# Fitting a minibinder to Ribonuclease P protein component 1

A methionine tips the lysine-rich tail of Ribonuclease P protein component 1, offering a flexible, nonpolar handhold at the very end of the chain. The binding site runs from this tail past a helical stretch to an exposed strand.

Target sequence: MRTKYNIARHELIGLDVAVMRSRNKSQVGLKGKIVDETAKTIIIGLNGNAEKSKRRVIPKAGTIFRVALDKGKVDIDGDIILGRPEDRIKKKLKKM

Starting minibinder, 87 residues: DDEEIVKLRVREEDEEEWYEGEIKIREEEHDGELKLQADLWTGDDQLMRLILGKDQAREALRFIARMFESLGYIVELILNGKIIDVN

Here is the predicted structure of the unmutated complex.
């Protein structure tokens, strides 16, 4: 399995998304579809448009994403979907 | 007042250390409809909130587990002291 930053691609690509909370306040309220993902970012196609000029790059860290599911919705702390081990949410989970 | 708590345990494949969180599952009213709400917590931090249909607890747990598995973790879900299978 190649896992550099591909993990959320299997779960989130193509889903409707809204930025509910962000360190960059101008990004709060952005919505569209998740069209791509890197290790540290989610790329949103505004108004469901995947064209390059309609894309916005949103950092995962410090961002709360609301993602629409067929049967509901999920709010996800972007810190848990960071792609590198040193960036990952271990700091937020309690060591047993 | 009918809250179920499922423990989430995660470990990297080549590591011995486990990390934990709690998934709190209850029914909540959302927009006039009774829904299932599943919240993943670590201490005082809420990491995820799923709002699904009232009979979709397995699906909520599966989504959370698959998310962490997709990140490269080995995942265990524990209910009442026993590892459970949600696939």
């Amino acid at each position: 399995m190649r896992t550099k930053y591909n993990i959320a691609r299997h779960e989130l690509i193509g889903l409707d998304v809204a930025v509910m909370r962000s360190r960059n306040k101008s990004q709060v309220g952005l919505k569209g579809k998740i069209v791509d993902e890197t290790a540290k970012t989610i790329i949103i196609g505004l108004n469901g448009n995947a064209e390059k000029s309609k894309r916005r790059v949103i950092p995962k860290a410090g961002t709360i994403f609301r993602v629409a599911l067929d049967k509901g919705k999920v709010d996800i702390d972007g810190d848990i979907i960071l792609g590198r081990p040193e960036d990952r949410i271990k700091k937020k989970l309690k060591k047993m | 007042d009918d809250e179920e708590i499922v423990k989430l345990r995660v470990r990297e494949e080549d590591e011995e250390e486990w990390y934990e969180g709690e998934i709190k599952i209850r029914e909540e009213e959302h927009d006039g409809e009774l829904k299932l709400q599943a919240d993943l917590w670590t201490g005082d931090d809420q990491l995820m909130r799923l709002i699904l249909g009232k009979d979709q607890a397995r699906e909520a747990l599966r989504f959370i587990a698959r998310m962490f598995e997709s990140l490269g973790y080995i995942v265990e879900l524990i209910l009442n002291g026993k590892i459970i299978d949600v696939n």

Every statement about binding here rests on a prediction, with structures and outcomes computed rather than measured.

At the start, the binder's fourth strand forms backbone hydrogen bonds with target Lys73, Asp75 and Asp77. Its helix lies against target Leu69, Val74 and Ile81, while binder residues 17 to 20 follow the tail. Each candidate makes replacements in the baseline, the best binder so far, and they carry forward only if it becomes the new baseline.

## Candidate 1

Q: What follows from changing glutamate 20 to aspartate and phenylalanine 68 to isoleucine?

A: The pair is predicted to impair binding greatly. Binder Glu20 bonds to the backbone of target Lys94 and rests against Met96; the shorter Asp20 loses the bond and only grazes Met96. Binder position 68 stays marginal. The pose shifts and binder Trp18 loses its backbone bond to Met96, suggesting a loosened hold on the tail.

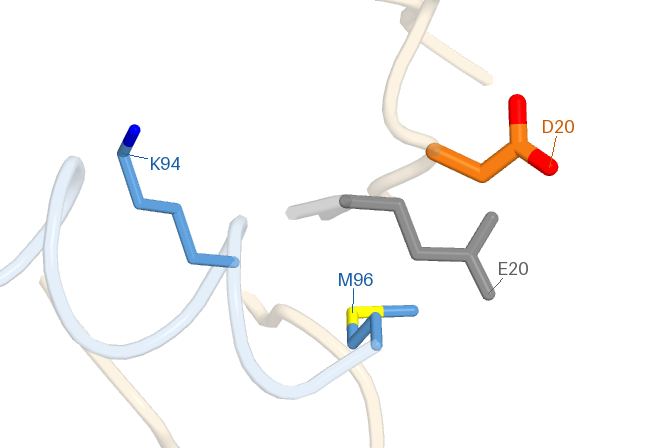
Glutamate 20 (gray) to aspartate (orange), with target Lys94 and Met96 in blue. Here and below, any dashes link polar atoms that lie close in one sampled model; the text goes by what most predictions agree on, which may be fewer bonds.

## Candidate 2

Q: How does the binder fare with threonine 42 to tyrosine and leucine 50 to aspartate?

A: Predicted binding is severely impaired. Binder Thr42 bonds to the backbone of target Lys92 and Lys94, and binder Leu50 covers target Val74. The candidate cannot be placed reliably, so crowding by tyrosine and a charge beside valine are only possible explanations.

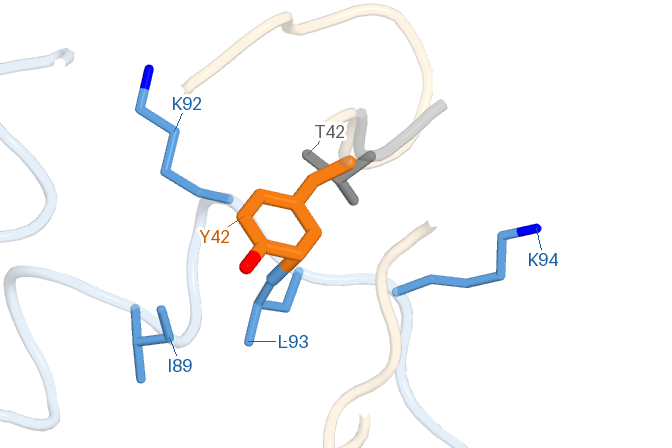
Threonine 42 to tyrosine, with target Lys92, Leu93 and Lys94.

## Candidate 3

Q: What do serine 70 to leucine and leucine 71 to tryptophan do in the helix?

A: They are predicted to impair binding. Binder Leu71 meets target Ile7 and Ile81 and bonds through its backbone to Arg88. Trp71 meets target Glu11 and Ile89 instead, while binder Leu70 remains peripheral. The bulky ring may drive the accompanying shift in pose.

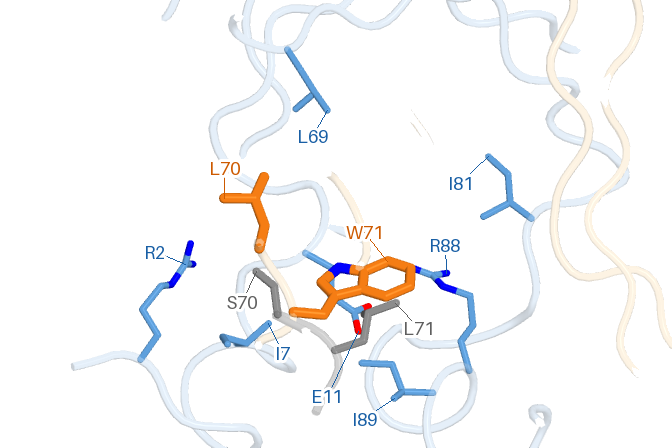
Leucine 71 to tryptophan and serine 70 to leucine, with target Ile7, Glu11, Ile81 and Ile89.

## Candidate 4

Q: What about methionine 67 to phenylalanine with leucine 71 to asparagine?

A: This combination is predicted to impair binding. Binder Phe67 keeps methionine's contact with target Ile81 and adds Ile80. Binder Asn71, however, trades target Ile7, Ile81 and Arg88 for Ile89, and a polar amide plausibly suits these isoleucines poorly.

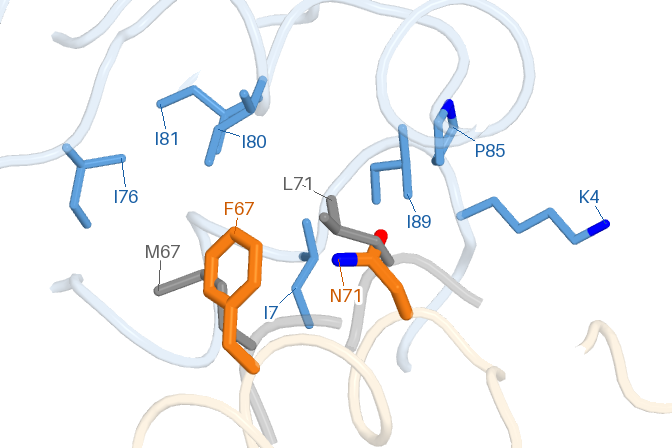
Leucine 71 to asparagine and methionine 67 to phenylalanine, with target Ile80, Ile81 and Ile89.

## Candidate 5

Q: What is the effect of isoleucine 51 to valine and phenylalanine 68 to methionine?

A: A large impairment of binding is predicted. The backbone bond from binder position 51 moves from target Lys73 to Asp75, and binder Leu47 loses its bond to Asp77. Binder Met68 gains target Ile89, but the strand pairing appears to have slipped despite the conservative chemistry.

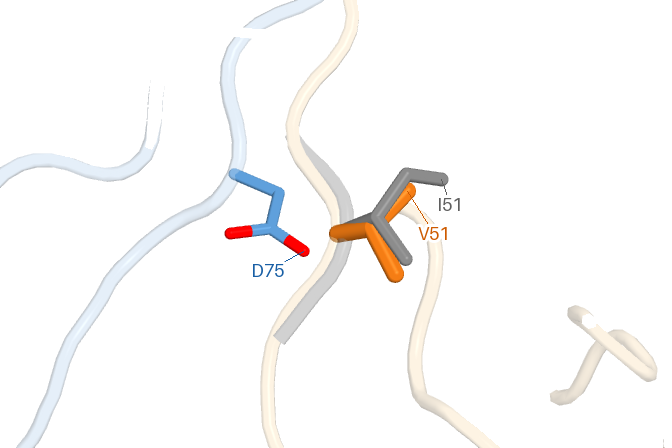
Isoleucine 51 to valine beside target Asp75, with the old binder laid onto the new pose.

## Candidate 6

Q: How do glycine 53 to proline and methionine 67 to phenylalanine work out?

A: They are predicted to improve binding, and both enter the baseline. Binder Pro53 rests against target Lys71, which glycine only brushed, and may stiffen its loop. Binder Phe67 spans target Ile76, Ile80 and Ile81, where methionine reached only Ile81. The ring seems suited to this nonpolar patch, though neither replacement is tested alone.

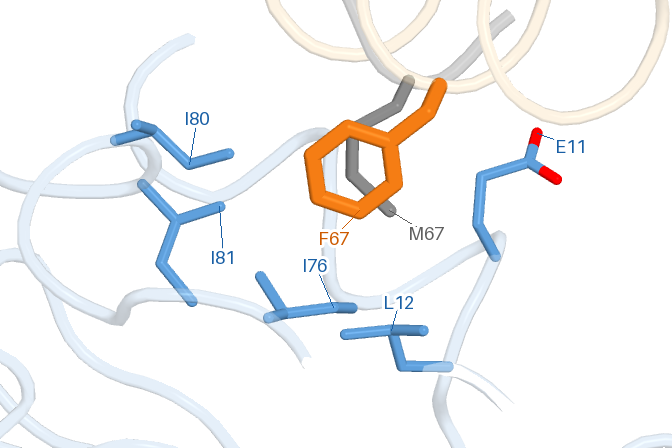
Methionine 67 to phenylalanine, with target Ile76, Ile80 and Ile81.

## Candidate 7

Q: What happens with leucine 47 to glutamate and phenylalanine 63 to lysine?

A: Binding is predicted to be greatly impaired. Binder Glu47 keeps the backbone bond to target Asp77 and gains a salt bridge with Lys92, but brings its negative charge close to Asp77. Binder Lys63 largely abandons target Leu69 and Val74. Repulsion and lost nonpolar contact could both contribute.

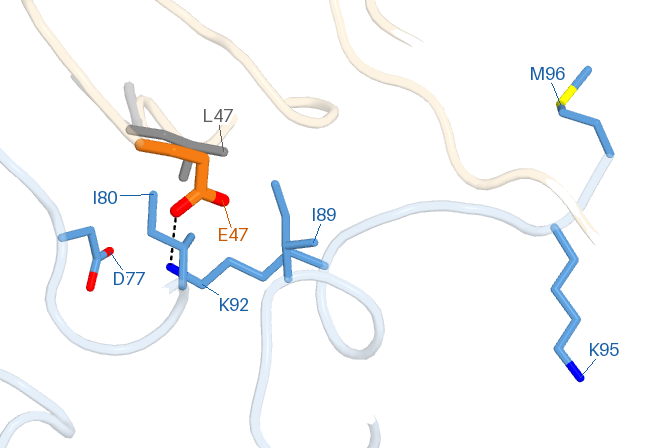
Leucine 47 to glutamate, with target Asp77, Ile80 and Lys92.

## Candidate 8

Q: Where do valine 10 to methionine and phenylalanine 68 to tyrosine lead?

A: Together they are predicted to impair binding. Binder Met10 newly reaches target Leu93 from the first strand, and binder Tyr68 skims target Ile80 as phenylalanine did. Binder Leu71 loses its bond to target Arg88, but otherwise the contacts explain little.

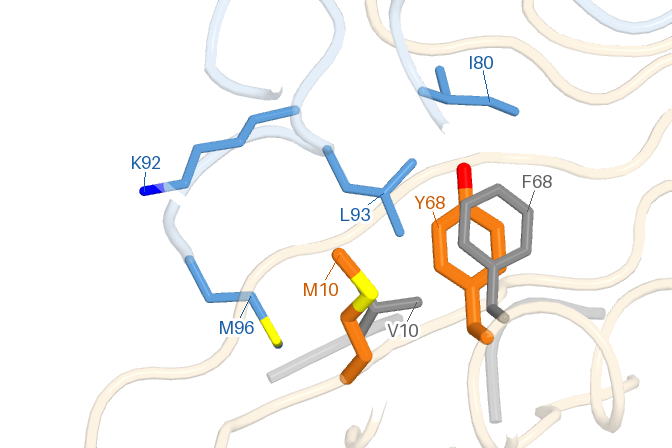
Valine 10 to methionine and phenylalanine 68 to tyrosine, with target Ile80 and Leu93.

## Candidate 9

Q: What comes of leucine 52 to methionine and leucine 71 to tyrosine?

A: The prediction is impaired binding. On the fourth strand, binder Met52 makes fuller contact with target Lys71. Binder Tyr71 keeps target Ile81 and hydrogen-bonds to Glu37, but gives up Ala8 and the Arg88 bond, apparently a poor exchange.

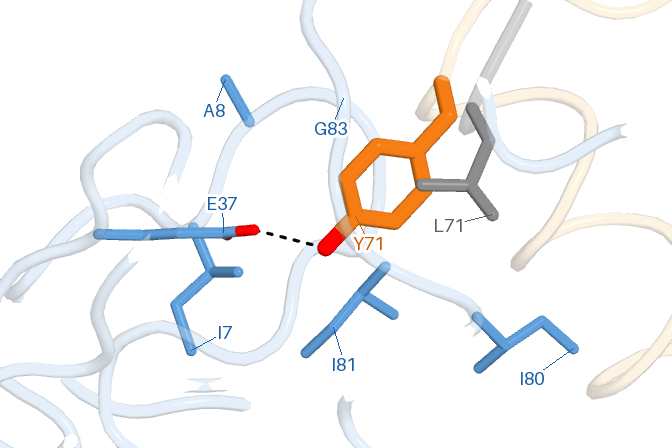
Leucine 71 to tyrosine, with target Ala8, Glu37 and Ile81.

## Candidate 10

Q: How does binding respond to tyrosine 19 to aspartate and glutamine 56 to glutamate?

A: It is predicted to stay about the same. In this baseline, binder Tyr19 leans only on target Leu93, and Asp19 does likewise. Binder Glu56 turns a glancing contact with target Lys71 into a salt bridge, which may be worth little on a loop where water competes.

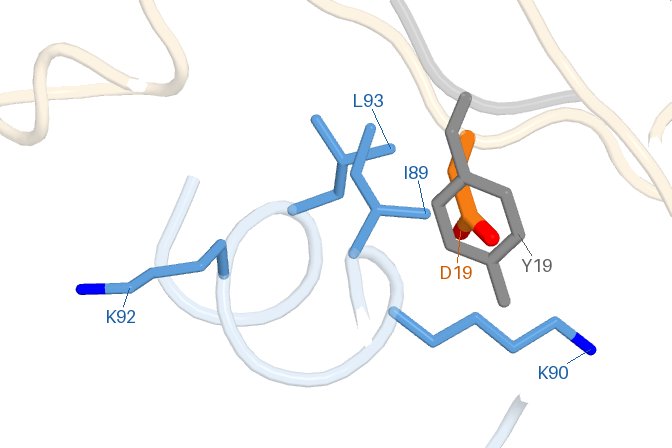
Tyrosine 19 to aspartate, with target Lys90, Lys92 and Leu93.

## Candidate 11

Q: What results from glutamate 12 to tryptophan and serine 70 to isoleucine?

A: These replacements are predicted to impair binding. Both enlarge faint contacts: binder Trp12 lies against target Pro85 and Glu86, and binder Ile70 against target Ala8 and Glu11. Binder Leu71 loses its bond to target Arg88, so the added bulk may disturb the helix's seating.

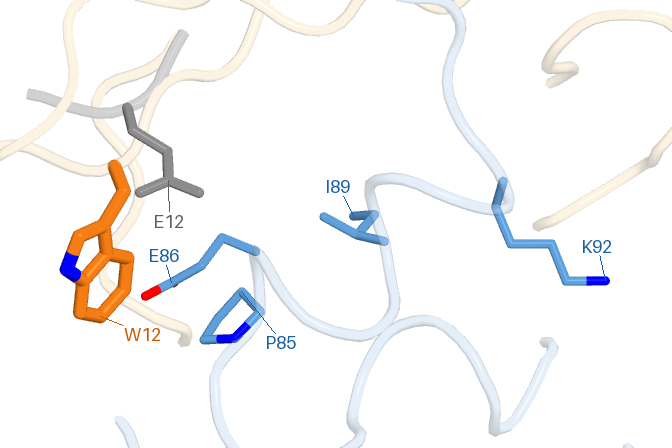
Glutamate 12 to tryptophan, with target Pro85 and Glu86.

## Candidate 12

Q: How do tyrosine 19 to threonine and glutamine 56 to tryptophan compare with the baseline?

A: Predicted binding is essentially unchanged. Binder Thr19 retains target Leu93, and binder Trp56 settles against target Lys71. Binder Leu71 loses its Arg88 bond here too, so that loss need not mean a poorer outcome.

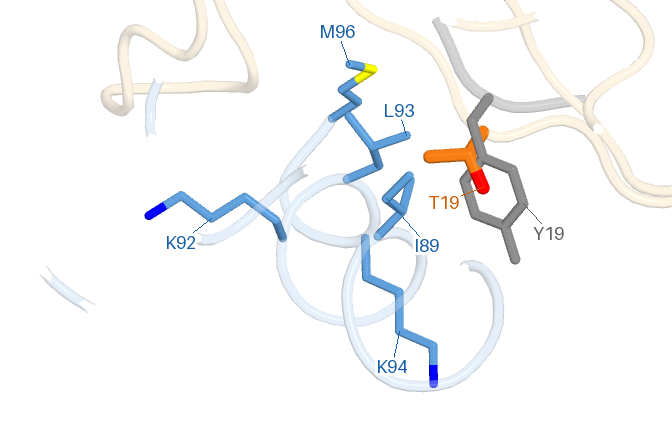
Tyrosine 19 to threonine, with target Ile89, Leu93 and Lys94.

## Candidate 13

Q: What do glutamine 56 to glutamate and tyrosine 73 to aspartate bring?

A: They are predicted to impair binding. Binder Glu56 again bridges to target Lys71, while binder Asp73 loses tyrosine's light touch on target Arg88. Since Glu56 is tolerated in candidate 10, Asp73 is the likelier cause, although so faint a contact explains little.

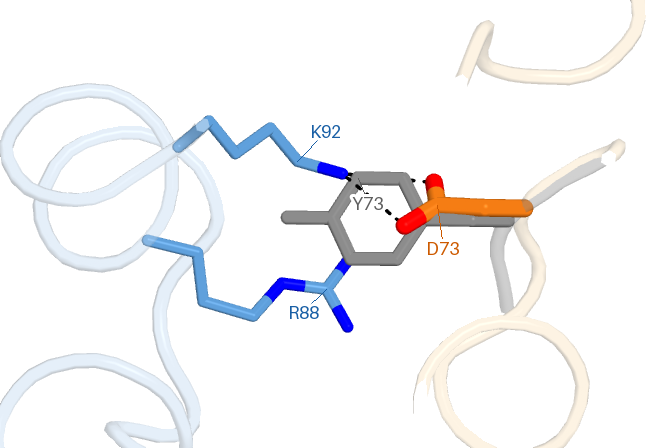
Tyrosine 73 to aspartate, with target Arg88 and Lys92.

## Candidate 14

Q: What about leucine 71 to valine alongside tyrosine 73 to phenylalanine?

A: Modelled binding is impaired. Binder Val71 leaves target Ala8, Ile81 and Arg88 for Ile7 and Pro85. Binder Phe73 moves from the edge of target Arg88 to Glu86 and Ile89. Valine's shorter reach and weaker preference for helices may matter.

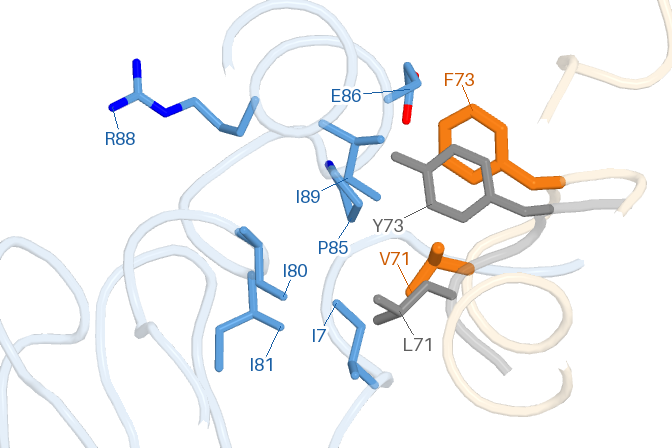
Leucine 71 to valine and tyrosine 73 to phenylalanine, with target Ile81, Pro85, Arg88 and Ile89.

## Candidate 15

Q: How does the design take leucine 52 to valine and phenylalanine 67 to glutamate?

A: The pair is predicted to impair binding. Binder Val52 gains target Val74, but binder Glu67 leaves target Ile76, Ile80 and Ile81, probably because burying a carboxylate there is costly. The pose shifts, and binder Leu47 loses its backbone bond to target Asp77.

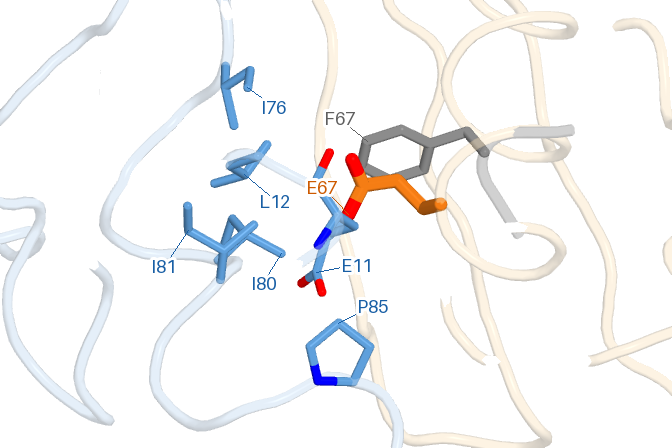
Phenylalanine 67 to glutamate, with target Glu11, Ile76, Ile80 and Ile81.

## Candidate 16

Q: What follows from glutamate 12 to valine and threonine 42 to serine?

A: Binding is predicted to improve, making this the new baseline. Binder Val12 sits against target Pro85 and Glu86, where glutamate only grazed Pro85, and removes a negative charge near Glu86. Binder Thr42 has no stable contact in the outgoing baseline, whereas Ser42 bonds to the backbone of target Lys92 and meets Leu93. Binder Tyr73 also gains a hydrogen bond to target Arg88. Either replacement, or both, could be responsible.

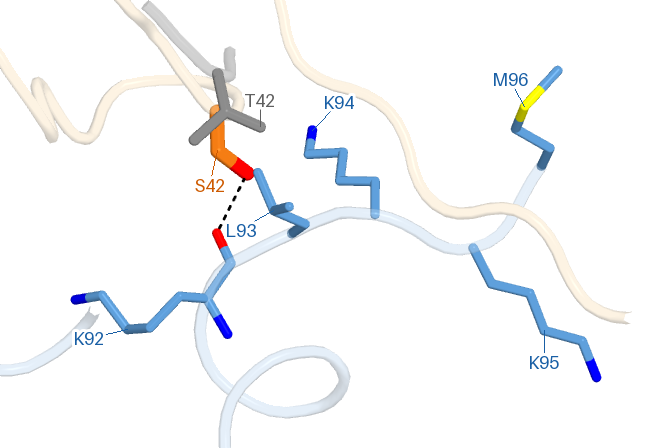
Threonine 42 to serine, with target Lys92 and Leu93.

## Candidate 17

Q: What is the effect of tyrosine 19 to tryptophan and proline 53 to asparagine?

A: They are predicted to impair binding. Binder Tyr19 now contacts target Ile89, Lys90, Leu93, Lys94 and Lys95, and Trp19 keeps them all. Binder Asn53 only brushes target Lys71, so losing proline's fit or rigidity is a plausible cause.

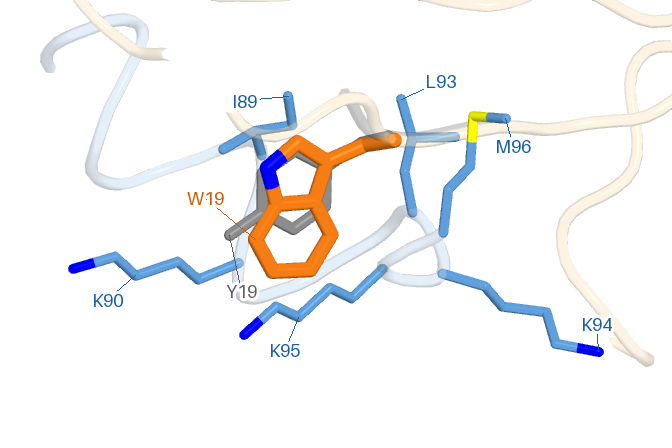
Tyrosine 19 to tryptophan, with target Ile89, Lys90, Leu93 and Lys95.

## Candidate 18

Q: What happens with valine 10 to arginine and phenylalanine 67 to tryptophan?

A: The candidate is predicted to impair binding sharply. Binder position 10 swaps target Ile89 for Leu93. Binder Trp67 leaves target Ile76, Ile80 and Ile81 for Glu11 and Leu12. Tryptophan may be too large for the patch, and arginine may be unwelcome near the positively charged tail.

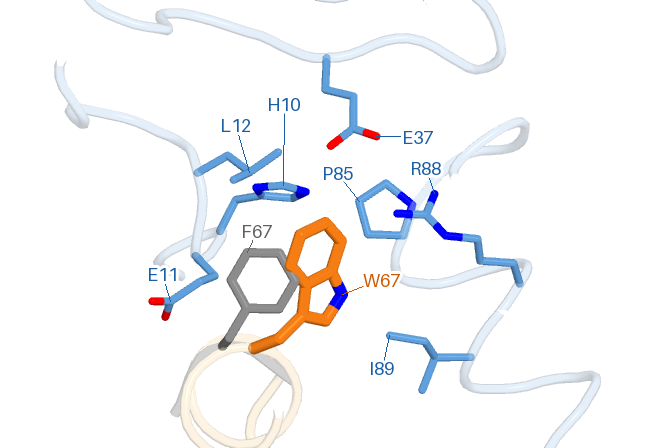
Phenylalanine 67 to tryptophan, with target Glu11 and Leu12.

## Candidate 19

Q: Where do glutamate 17 to arginine and glycine 21 to tyrosine lead?

A: Impaired binding is predicted. Binder Tyr21 reaches target Leu93 and Met96, where glycine offered almost nothing. Binder Arg17, however, loses glutamate's salt bridge with target Lys95, and the charge reversal may outweigh the added surface.

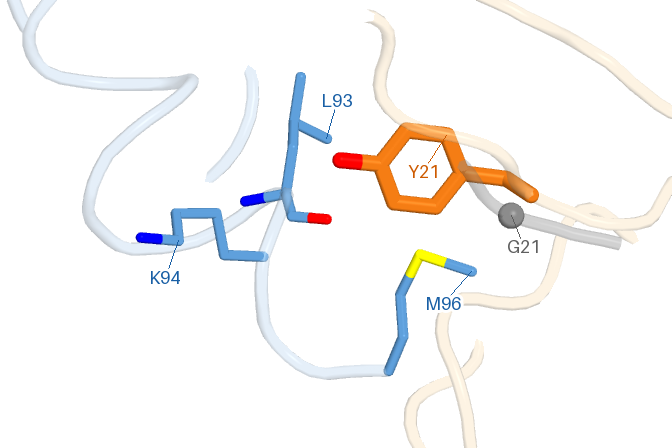
Glycine 21 to tyrosine, with target Leu93, Lys94 and Met96.

## The resulting design

Candidate 16 is the best overall, with predicted binding far better than the start. It carries glutamate 12 to valine, threonine 42 to serine, glycine 53 to proline and methionine 67 to phenylalanine.

Final sequence: DDEEIVKLRVRVEDEEEWYEGEIKIREEEHDGELKLQADLWSGDDQLMRLILPKDQAREALRFIARFFESLGYIVELILNGKIIDVN

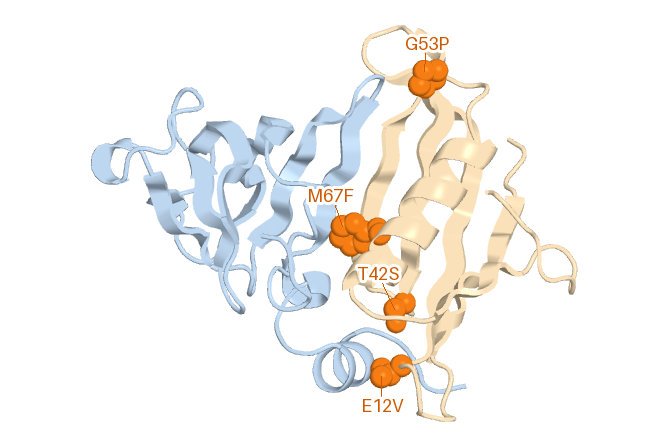
The final complex, with the target pale blue, the binder pale orange and side chains that differ from the start as orange spheres.

## What this target wants

Because replacements come in pairs, preferences at single positions are inferences. The predictions favor a binder strand whose Leu47, Arg49 and Ile51 pair with the backbone of target Asp77, Asp75 and Lys73. Around it they favor closely fitted nonpolar side chains: binder Leu50 and Phe63 over target Val74, Phe67 across target Ile76, Ile80 and Ile81, and Leu71 beside target Ile81 and Arg88. At the edges, they favor binder Pro53 against target Lys71, a compact Val12 by target Pro85, and Tyr73 by target Arg88.

Along the tail, the favored binder has an acidic residue 17 for target Lys95, backbone bonds from Trp18 and Glu20, and a small hydroxyl side chain at 42. Binder positions 19 and 56 appear more tolerant, at least in the baseline where they vary together.

The predictions disfavor charges at binder positions 47, 50, 63 and 67, tryptophan at 67, and every tested departure from Leu71. Added contacts alone are a poor guide, and every candidate that shifts the pose is predicted to bind less well.